The target is the HicB-like antitoxin of toxin-antitoxin system domain-containing protein from Companilactobacillus mishanensis.

Target sequence: MKAVYPVTMIKCDRDYSPYYINIPDFDFSFHAENIVDAMETARQNICKRIMKLNREGKVIPKSNSIIPTTYQSDIITLIDIDTDKYLNLPEKKRFKVMF

Starting antibody Fv, numbered sequentially along each chain: VH: EVKLEESGGGLVQPGGSMKLSCAASGFDFDLYAMDWVRQSPEKGLEWVAEIQFESTSGAIHYAESVKGRFTVSRDDSKSSVYLQMNSLRAEDTGIYYCSGGQHRYWGQGTLVTVSA VL: QVVLTQSPGIMSASPGEKVTITCSASSSVVKVYWFQQKPGTSPKLWIYSTSKLASGVPARFRGSGSGTSYSLTISRMEAEDAATYYCQQDFFRPRTFGGGTKLEIK

Here is the predicted structure of the unmutated complex.
Amino acid sequence: MKAVYPVTMIKCDRDYSPYYINIPDFDFSFHAENIVDAMETARQNICKRIMKLNREGKVIPKSNSIIPTTYQSDIITLIDIDTDKYLNLPEKKRFKVMF
Amino acid sequence: EVKLEESGGGLVQPGGSMKLSCAASGFDFDLYAMDWVRQSPEKGLEWVAEIQFESTSGAIHYAESVKGRFTVSRDDSKSSVYLQMNSLRAEDTGIYYCSGGQHRYWGQGTLVTVSA
Amino acid sequence: QVVLTQSPGIMSASPGEKVTITCSASSSVVKVYWFQQKPGTSPKLWIYSTSKLASGVPARFRGSGSGTSYSLTISRMEAEDAATYYCQQDFFRPRTFGGGTKLEIK
């Protein structure tokens, strides 16, 4: 399954992991140290949530390219996902780079 | 079914030490921050410590009231989080919960009593 | 750190009465979470992302607010709604909770 979802990021005034990330379609928020980690974390979590919803026979949020306007944010991006790539991705190999 | 189960609480004297454990199952433990939250009649719910998941470099944060005395750790292979508590004070008395899943999942709590 | 001030600290309501509990933040936060707790039990997520009801929460509950001002409303009080309610924010580190509002049935 291929889809896109908006992700918002806002920089906090706090120290470590200064980015606050919100994924509105999945009601998931987390802090990250940098934007690259934030994007990869978002992709992994979205894919895992979709797979869990599918196994439970629950409604999966439709692909959404609408930029949220109700969230205060410094950065808004669309994250593309492909659950078939996630299903076929083996456990971490000893020298592979995470996607 | 998601389950969080705290253990290791009990009675301890001021200045003593204690280690709490939390075993988790039924969710993607390695993709969530885990927290310790305590509760007392006087202070209500009070966040104690957070340990981020590994893909965010495992950053650790403490409440000011416990900084330097408490140490949080996690072992993703065992789906477990730990709280080492040193130099315990009467004001550390309370029920200690572990929490995860974007604040959705809470254990039943373990009571820590610090009393002479 | 961000202080969440809940009001009132304690209140009573008769069955069928409308109940409003407020949560005021010392700095603007993005969203709040609400937890219900009954004696002898752990907190339960009740409302997330300011206004979304957690699974199994009755439709008479409503969350609203933005910035520094948030509220939980019960359109018509039921006896089973008697509990302590906590608001929480996770935007600023450290994560903080309100002091709680104990809601009693008359």

All structures and binding changes here are a computational model's predictions, not measurements.

## Candidate 1

Does heavy p.Phe53Arg with light p.Lys52Glu/p.Asp90Asn make a better binder than the starting design?

Result: No, a far poorer one is predicted, and the changes are dropped. No reliable pose emerges. Originally, heavy Phe53 rests on target Thr41, light Asp90 hydrogen-bonds to target Tyr20, and light Lys52 pairs with target Asp27. Glutamate could repel that aspartate, but no change is isolated.

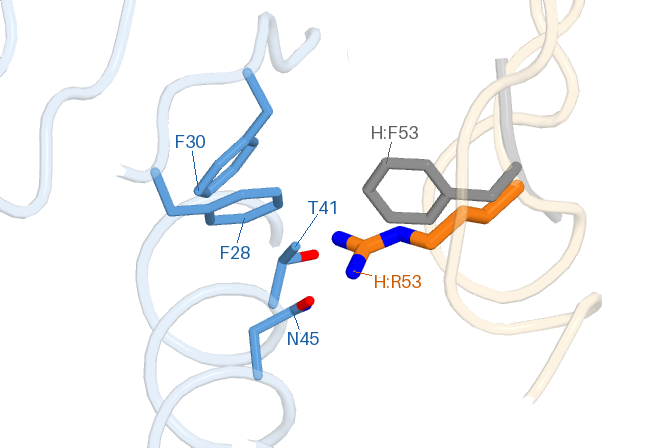
Heavy p.Phe53Arg overlaid on the earlier pose near target Phe28, Phe30, Thr41 and Asn45, with the old side chain gray, the new orange and the target blue. Only one of the repeated predictions is pictured each time, with dashes for its possible hydrogen bonds; some don't hold up in repeat predictions, and the text doesn't count them.

## Candidate 2

Is heavy p.Arg104Val with light p.Lys31Arg/p.Arg93Leu worse at binding?

Result: No, predicted binding is equivalent, so the working design stays. Light Arg31 keeps a hydrogen bond to target Asn22 and trades Ser29 for Tyr20. Light Leu93 loses a backbone bond to target Arg14 but adds packing on Tyr16. Heavy position 104 gives up only a marginal contact. These exchanges may cancel.

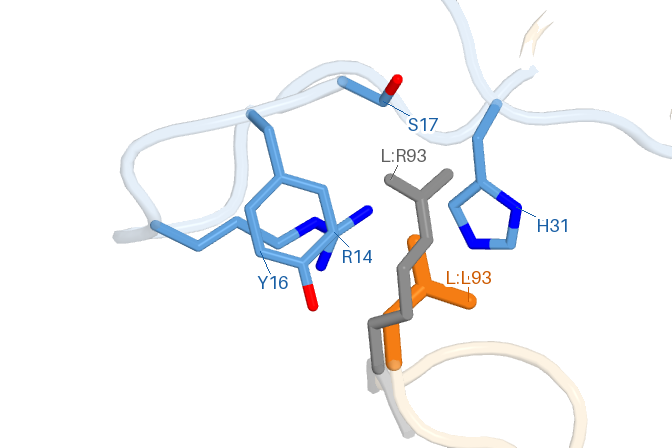
Light p.Arg93Leu beside target Arg14, Tyr16, Ser17 and His31.

## Candidate 3

How does heavy p.Asp30Glu/p.Tyr32Trp, in CDR-H1, alter recognition?

Result: Predicted recognition improves, and both changes are kept. Heavy Trp32 lies against target Phe28 and Arg49 as tyrosine does, though without the hydrogen bond to Arg49. Heavy position 30 hardly engages either way. The larger ring may cover this aromatic and cationic patch better.

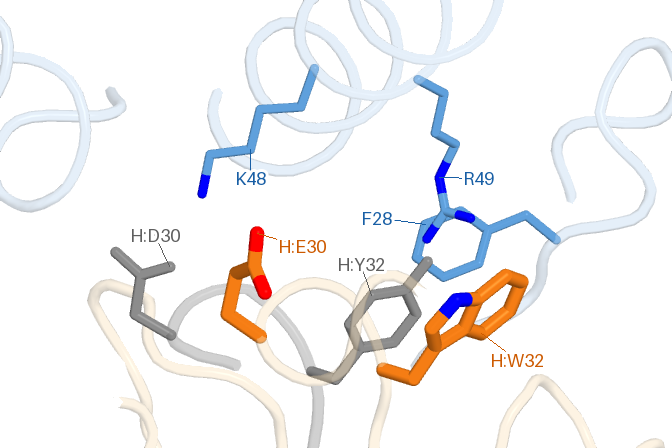
Heavy p.Asp30Glu/p.Tyr32Trp near target Phe28, Lys48 and Arg49.

## Candidate 4

Should we expect heavy p.Arg104Tyr with light p.Phe91Tyr to boost binding?

Result: No, expect a steep decline; neither is kept. The model cannot place this candidate confidently. Heavy Arg104 only grazes target Asp27, whereas light Phe91, in CDR-L3, sits against target Ile10, Cys12 and Tyr20. A hydroxyl may fit that largely nonpolar patch badly, though either change could be responsible.

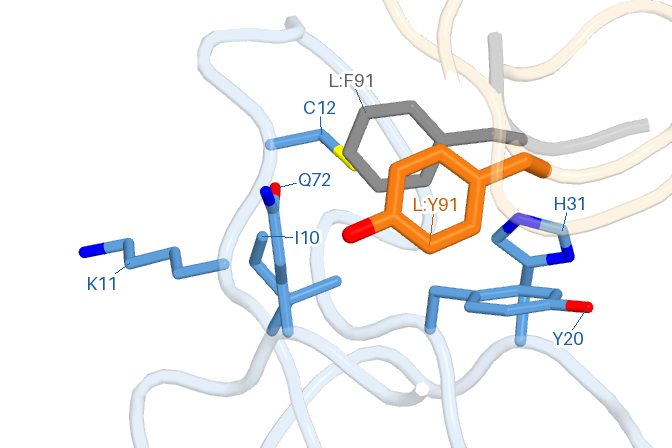
Light p.Phe91Tyr near target Ile10, Cys12, Tyr20 and His31.

## Candidate 5

Does light p.Asp90Asn alone affect binding?

Result: It seems to: predicted binding weakens sharply, and aspartate stays. The modelled pose becomes unreliable. Light Asp90, in CDR-L3, touches and hydrogen-bonds to target Tyr20. Asparagine is similar in size but neutral, so charge or acceptor strength probably matters. This change could suffice to explain candidate 1.

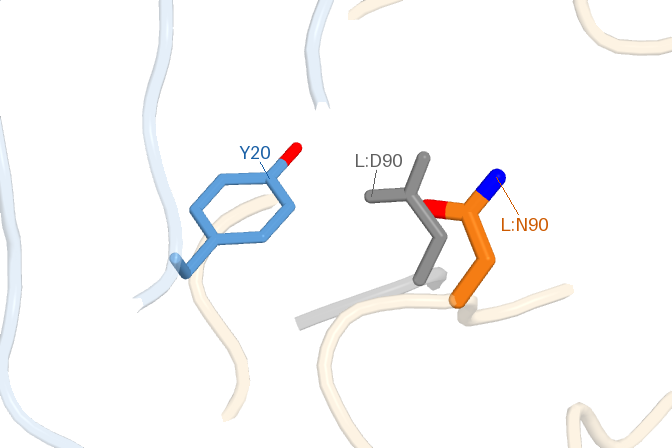
Light p.Asp90Asn beside target Tyr20.

## Candidate 6

Is the heavy p.Gln102Tyr version a better binder than the working design?

Result: No, it is predicted to be much poorer and is discarded. Heavy Gln102, in CDR-H3, hydrogen-bonds to the backbone of target Ser29, in a strand. With tyrosine there is no dependable pose, perhaps because a rigid ring cannot reproduce the flexible amide's bond.

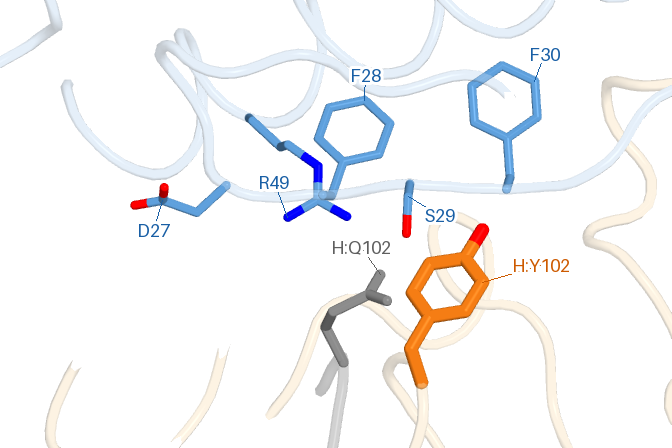
Heavy p.Gln102Tyr near target Asp27, Phe28, Ser29 and Phe30.

## Candidate 7

Is heavy p.Phe53Tyr with light p.Ser49Asp worse at binding?

Result: No, the prediction is about level, and the working design stands. Heavy Tyr53 gains a hydrogen bond to target Asn45 but loses phenylalanine's packing on Phe28, Phe30 and Thr41. Light Asp49 turns a faint contact with target Tyr71 into a hydrogen bond, but approaches the like-charged Asp27. Each gain appears to carry a cost.

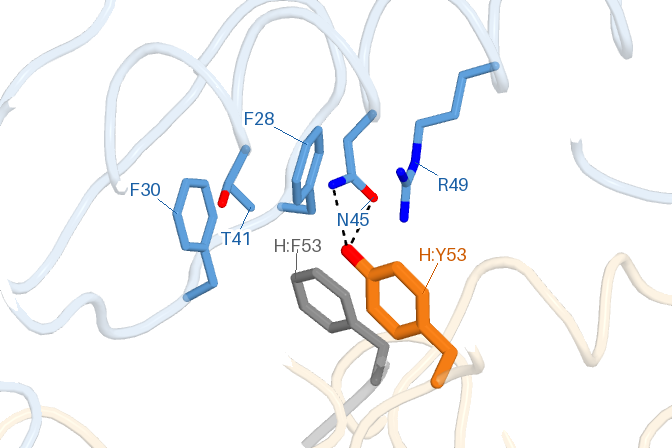
Heavy p.Phe53Tyr near target Phe28, Phe30, Thr41 and Asn45.

## Candidate 8

What does light p.Arg95Tyr do to recognition?

Result: Recognition improves in the model, and the change is adopted. Light Arg95, in CDR-L3, has no lasting target contact, while tyrosine reaches target His31. Packing between the two rings plausibly supplies the gain.

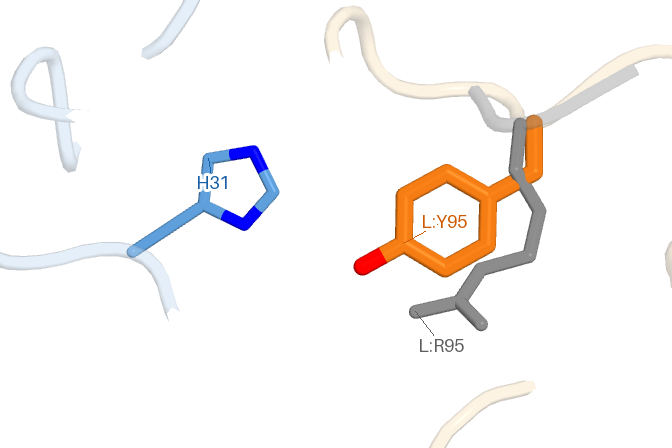
Light p.Arg95Tyr beside target His31.

## Candidate 9

Should heavy p.Thr56Pro with light p.Arg93Tyr strengthen binding?

Result: Yes, a boost is predicted, and both are carried forward. Heavy position 56, in CDR-H2, goes from brushing target Thr41 to resting on Asp37, and heavy Ser57 gains hydrogen bonds to target Glu33 and Asp37. Light Tyr93 gives up arginine's salt bridge to target Asp15 and hydrogen bond to His31, packing on Arg14, Tyr16 and His31. Light Phe91 and Tyr95 lose their contacts with that histidine. Proline may steady its loop, but the credit cannot be divided.

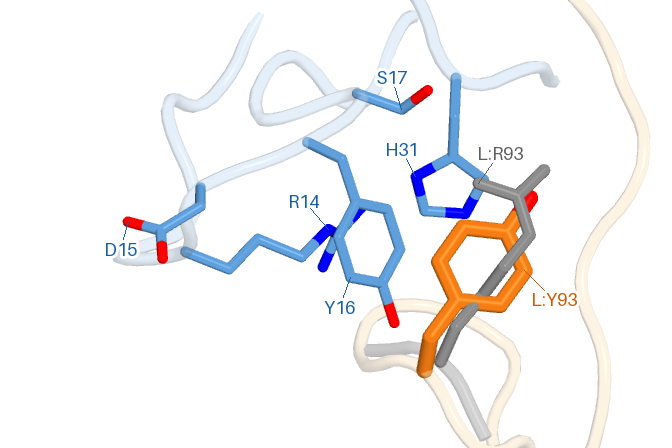
Light p.Arg93Tyr near target Arg14, Asp15, Tyr16 and His31.

## Candidate 10

Does heavy p.Gln102His make a difference to binding?

Result: It seems to: predicted binding falls greatly, so glutamine stays. Histidine still touches target Phe28 and Ser29 but loses both hydrogen bonds to Ser29. Heavy Ser57 and Arg104 lose hydrogen bonds too. Together with candidate 6, this suggests that a ring cannot replace the amide here.

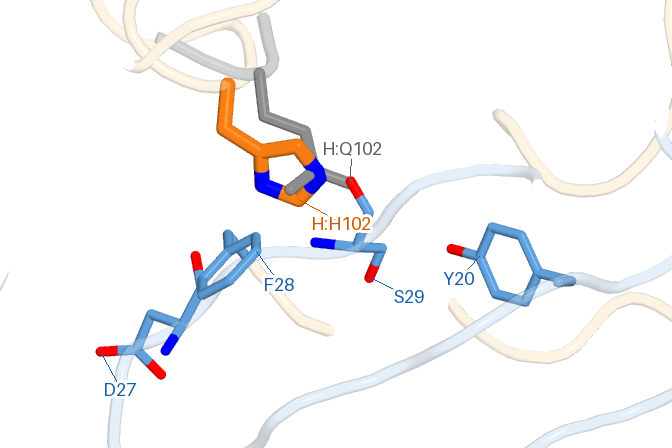
Heavy p.Gln102His near target Tyr20, Asp27, Phe28 and Ser29.

## Candidate 11

Does heavy p.Ser55Gly with light p.Lys31Asn/p.Phe92Tyr give a better binder?

Result: Yes, a better one is predicted, and all three join the working design. Light Tyr92 extends its packing from target Cys12 to Arg14. Light Asn31 surrenders lysine's hydrogen bonds to target Asn22 and Ser29, and heavy Gly55 loosens contact with target Thr41. Heavy Ser57 and Gln102 also shed hydrogen bonds, but heavy Glu54 gains a salt bridge to target Lys48, and heavy Leu31 a backbone bond to target Asn45. Glycine may let CDR-H2 settle better against the helix, though its effect is not isolated.

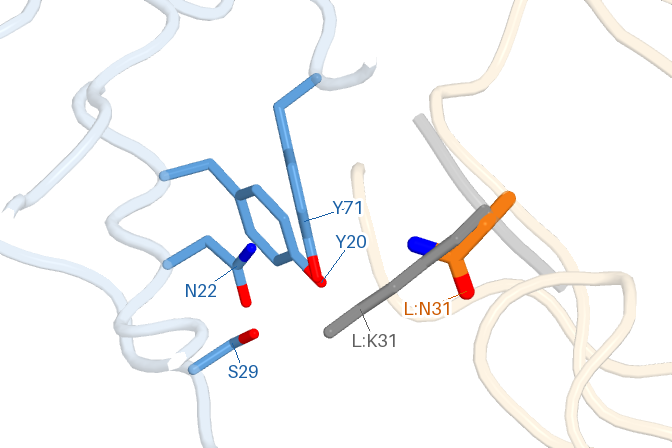
Light p.Lys31Asn near target Tyr20, Asn22, Ser29 and Tyr71.

## Candidate 12

Does heavy p.Trp32Tyr with light p.Tyr92Phe bind less well?

Result: Yes, predicted binding is worse, and both reversions are dropped. Heavy Tyr32 regains its hydrogen bond to target Arg49 but leaves Phe28, while light Phe92 keeps target Arg14 but leaves Cys12. The heavy Glu54 salt bridge also goes. One recovered bond apparently cannot offset these losses.

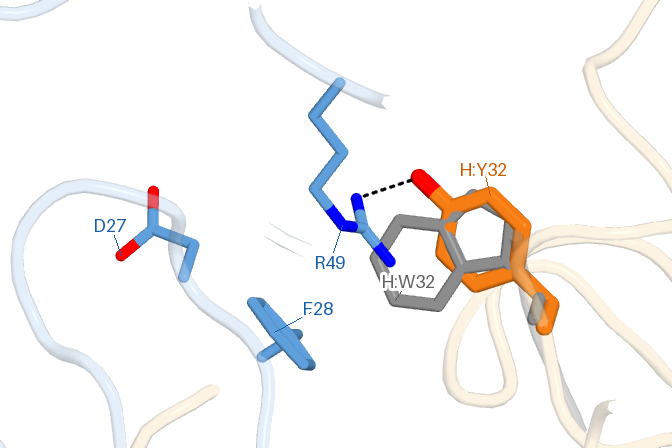
Heavy p.Trp32Tyr near target Asp27, Phe28 and Arg49.

## Candidate 13

How does recognition respond to heavy p.Glu30Ala with light p.Tyr48His?

Result: Predicted recognition worsens, so neither is kept. Light Tyr48, a framework residue, packs against and hydrogen-bonds to target Asp27; histidine does neither. Heavy Ala30 loses a fleeting contact with target Lys52, and heavy Glu54 loses its salt bridge. Which loss matters is unresolved here.

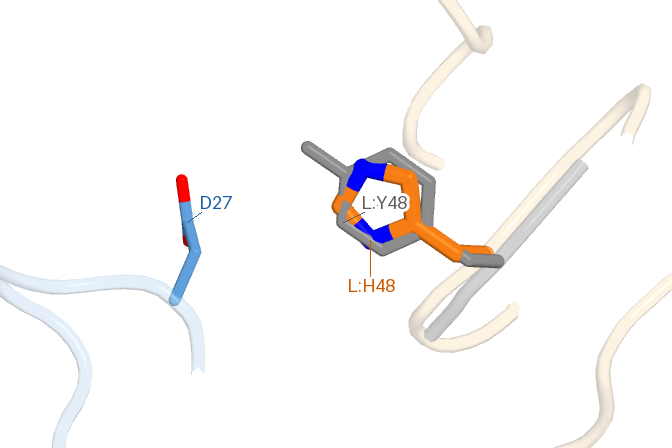
Light p.Tyr48His beside target Asp27.

## Candidate 14

Can we expect a boost from heavy p.Trp32Tyr/p.Gln52Ser with light p.Tyr95Phe?

Result: No, expect a decline; the working design remains. Heavy Tyr32 touches target Phe28 and bonds to Arg49, light Phe95 still meets target His31, and heavy Ser52 forfeits only marginal contacts. The cost may be indirect, since heavy Leu31, Glu54 and Pro56 lose contacts with target Asn45, Lys48 and Thr41, respectively.

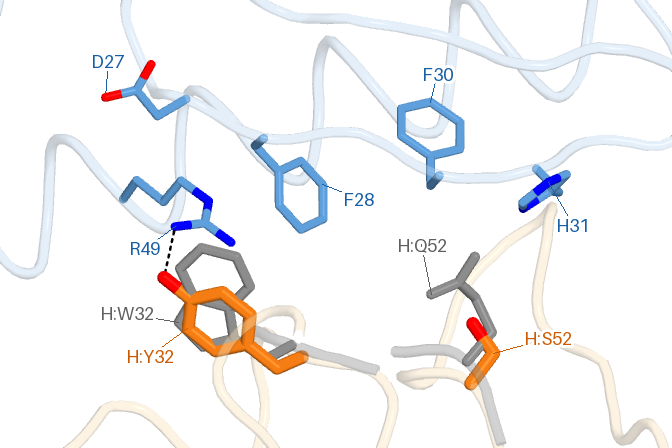
Heavy p.Trp32Tyr/p.Gln52Ser near target Phe28, Phe30, His31 and Arg49.

## Candidate 15

Is binding affected by heavy p.Glu30Gln with light p.Val30Gly?

Result: Apparently so: modelled binding weakens, and both are set aside. Light Val30, in CDR-L1, covers target Ile10 and Tyr20, which glycine cannot reach. Heavy Gln30 loses glutamate's charge and its slight contact with target Lys52, and the heavy Glu54 salt bridge disappears. Both nonpolar and charged contacts may contribute.

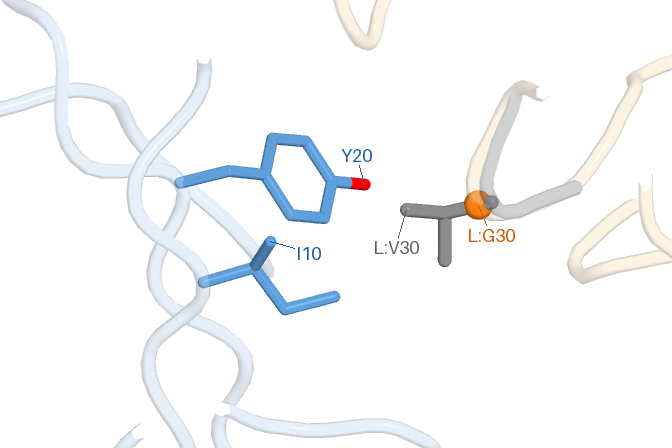
Light p.Val30Gly near target Ile10 and Tyr20.

## Candidate 16

Is the version with heavy p.Glu30Trp/p.Leu31Gly and light p.Tyr93Phe a better binder?

Result: No, it is predicted to be far poorer and is dropped. Heavy Trp30 reaches target Lys48, but heavy Gly31 loses leucine's packing on target Lys48 and Arg49 and its backbone bond to Asn45. Heavy Asp28 and Glu54 lose their salt bridges, while light Phe93 still touches target His31. The damage seems concentrated along the target's positively charged helix.

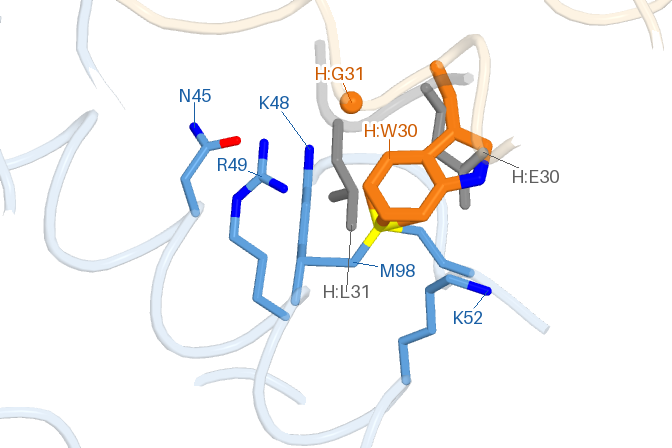
Heavy p.Glu30Trp/p.Leu31Gly near target Asn45, Lys48, Arg49 and Lys52.

## Candidate 17

Is heavy p.Ser57Asn with light p.Tyr48Glu/p.Tyr95Glu worse at binding?

Result: Yes, it is worse in the model, and none is kept. Heavy Asn57 trades serine's hydrogen bonds to target Asp37 and Thr41 for one to the His31 backbone. The light glutamates at 48 and 95 lose contact with target Asp27 and His31, respectively, and heavy Glu54 again loses its salt bridge. Several losses probably add up.

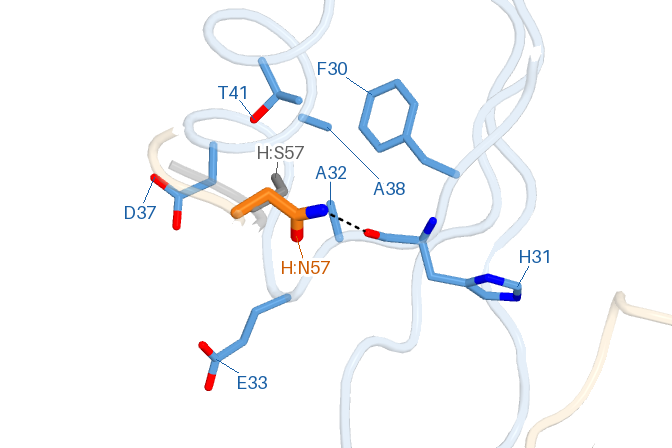
Heavy p.Ser57Asn near target Phe30, His31, Ala32, Asp37 and Thr41.

## Candidate 18

How does light p.Tyr48Ser alter recognition?

Result: Predicted recognition is essentially unchanged, and tyrosine stays. Serine loses both the packing and the hydrogen bond with target Asp27. That contact therefore seems dispensable, and its loss alone is unlikely to explain candidates 13 and 17.

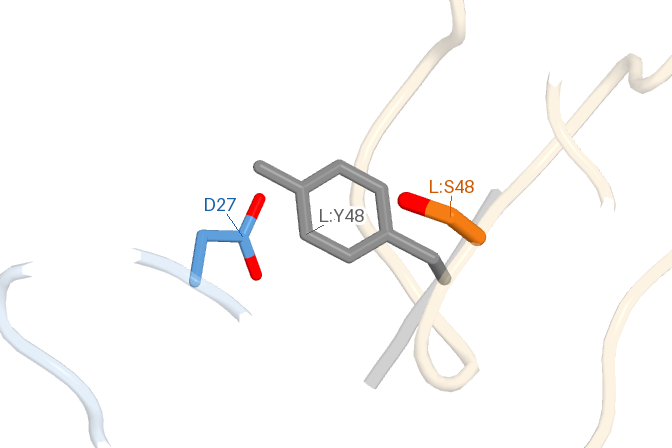
Light p.Tyr48Ser beside target Asp27.

## What the predictions favor

The best design is candidate 11, predicted to bind far better than the start and modelled with a confident interface. It carries heavy p.Asp30Glu/p.Tyr32Trp/p.Ser55Gly/p.Thr56Pro and light p.Lys31Asn/p.Phe92Tyr/p.Arg93Tyr/p.Arg95Tyr.

Final sequence: VH: EVKLEESGGGLVQPGGSMKLSCAASGFDFELWAMDWVRQSPEKGLEWVAEIQFEGPSGAIHYAESVKGRFTVSRDDSKSSVYLQMNSLRAEDTGIYYCSGGQHRYWGQGTLVTVSA VL: QVVLTQSPGIMSASPGEKVTITCSASSSVVNVYWFQQKPGTSPKLWIYSTSKLASGVPARFRGSGSGTSYSLTISRMEAEDAATYYCQQDFYYPYTFGGGTKLEIK

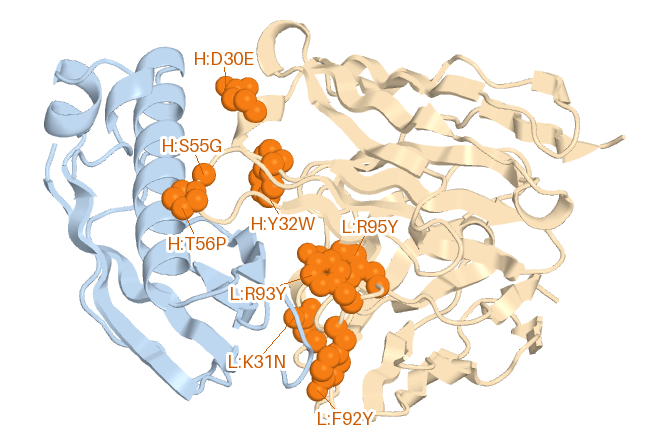
The final complex, with the target pale blue, the binder pale orange and side chains that differ from the start as orange spheres.

The clearest preferences, each tested alone, are aspartate over asparagine at light 90, glutamine over a ring at heavy 102 facing target Ser29, and tyrosine over arginine at light 95 facing target His31. Light Tyr48, despite its contacts, can give way to serine.

Grouped changes offer more tentative guidance. The predictions favor nonpolar light Val30 and Phe91 over target Ile10 and Tyr20, with tyrosines at light 92 and 93 near target Arg14 and His31. Along the target helix they favor packing from heavy Leu31, Trp32 and Pro56, a small hydrogen-bonding heavy Ser57, and acidic heavy Asp28 and Glu54 opposite target Lys52 and Lys48. The Glu54 salt bridge is missing from every weaker candidate built on the final design.

The predictions argue against cutting packing side chains down to glycine at heavy 31 or light 30, and suggest caution with acids near target Asp27.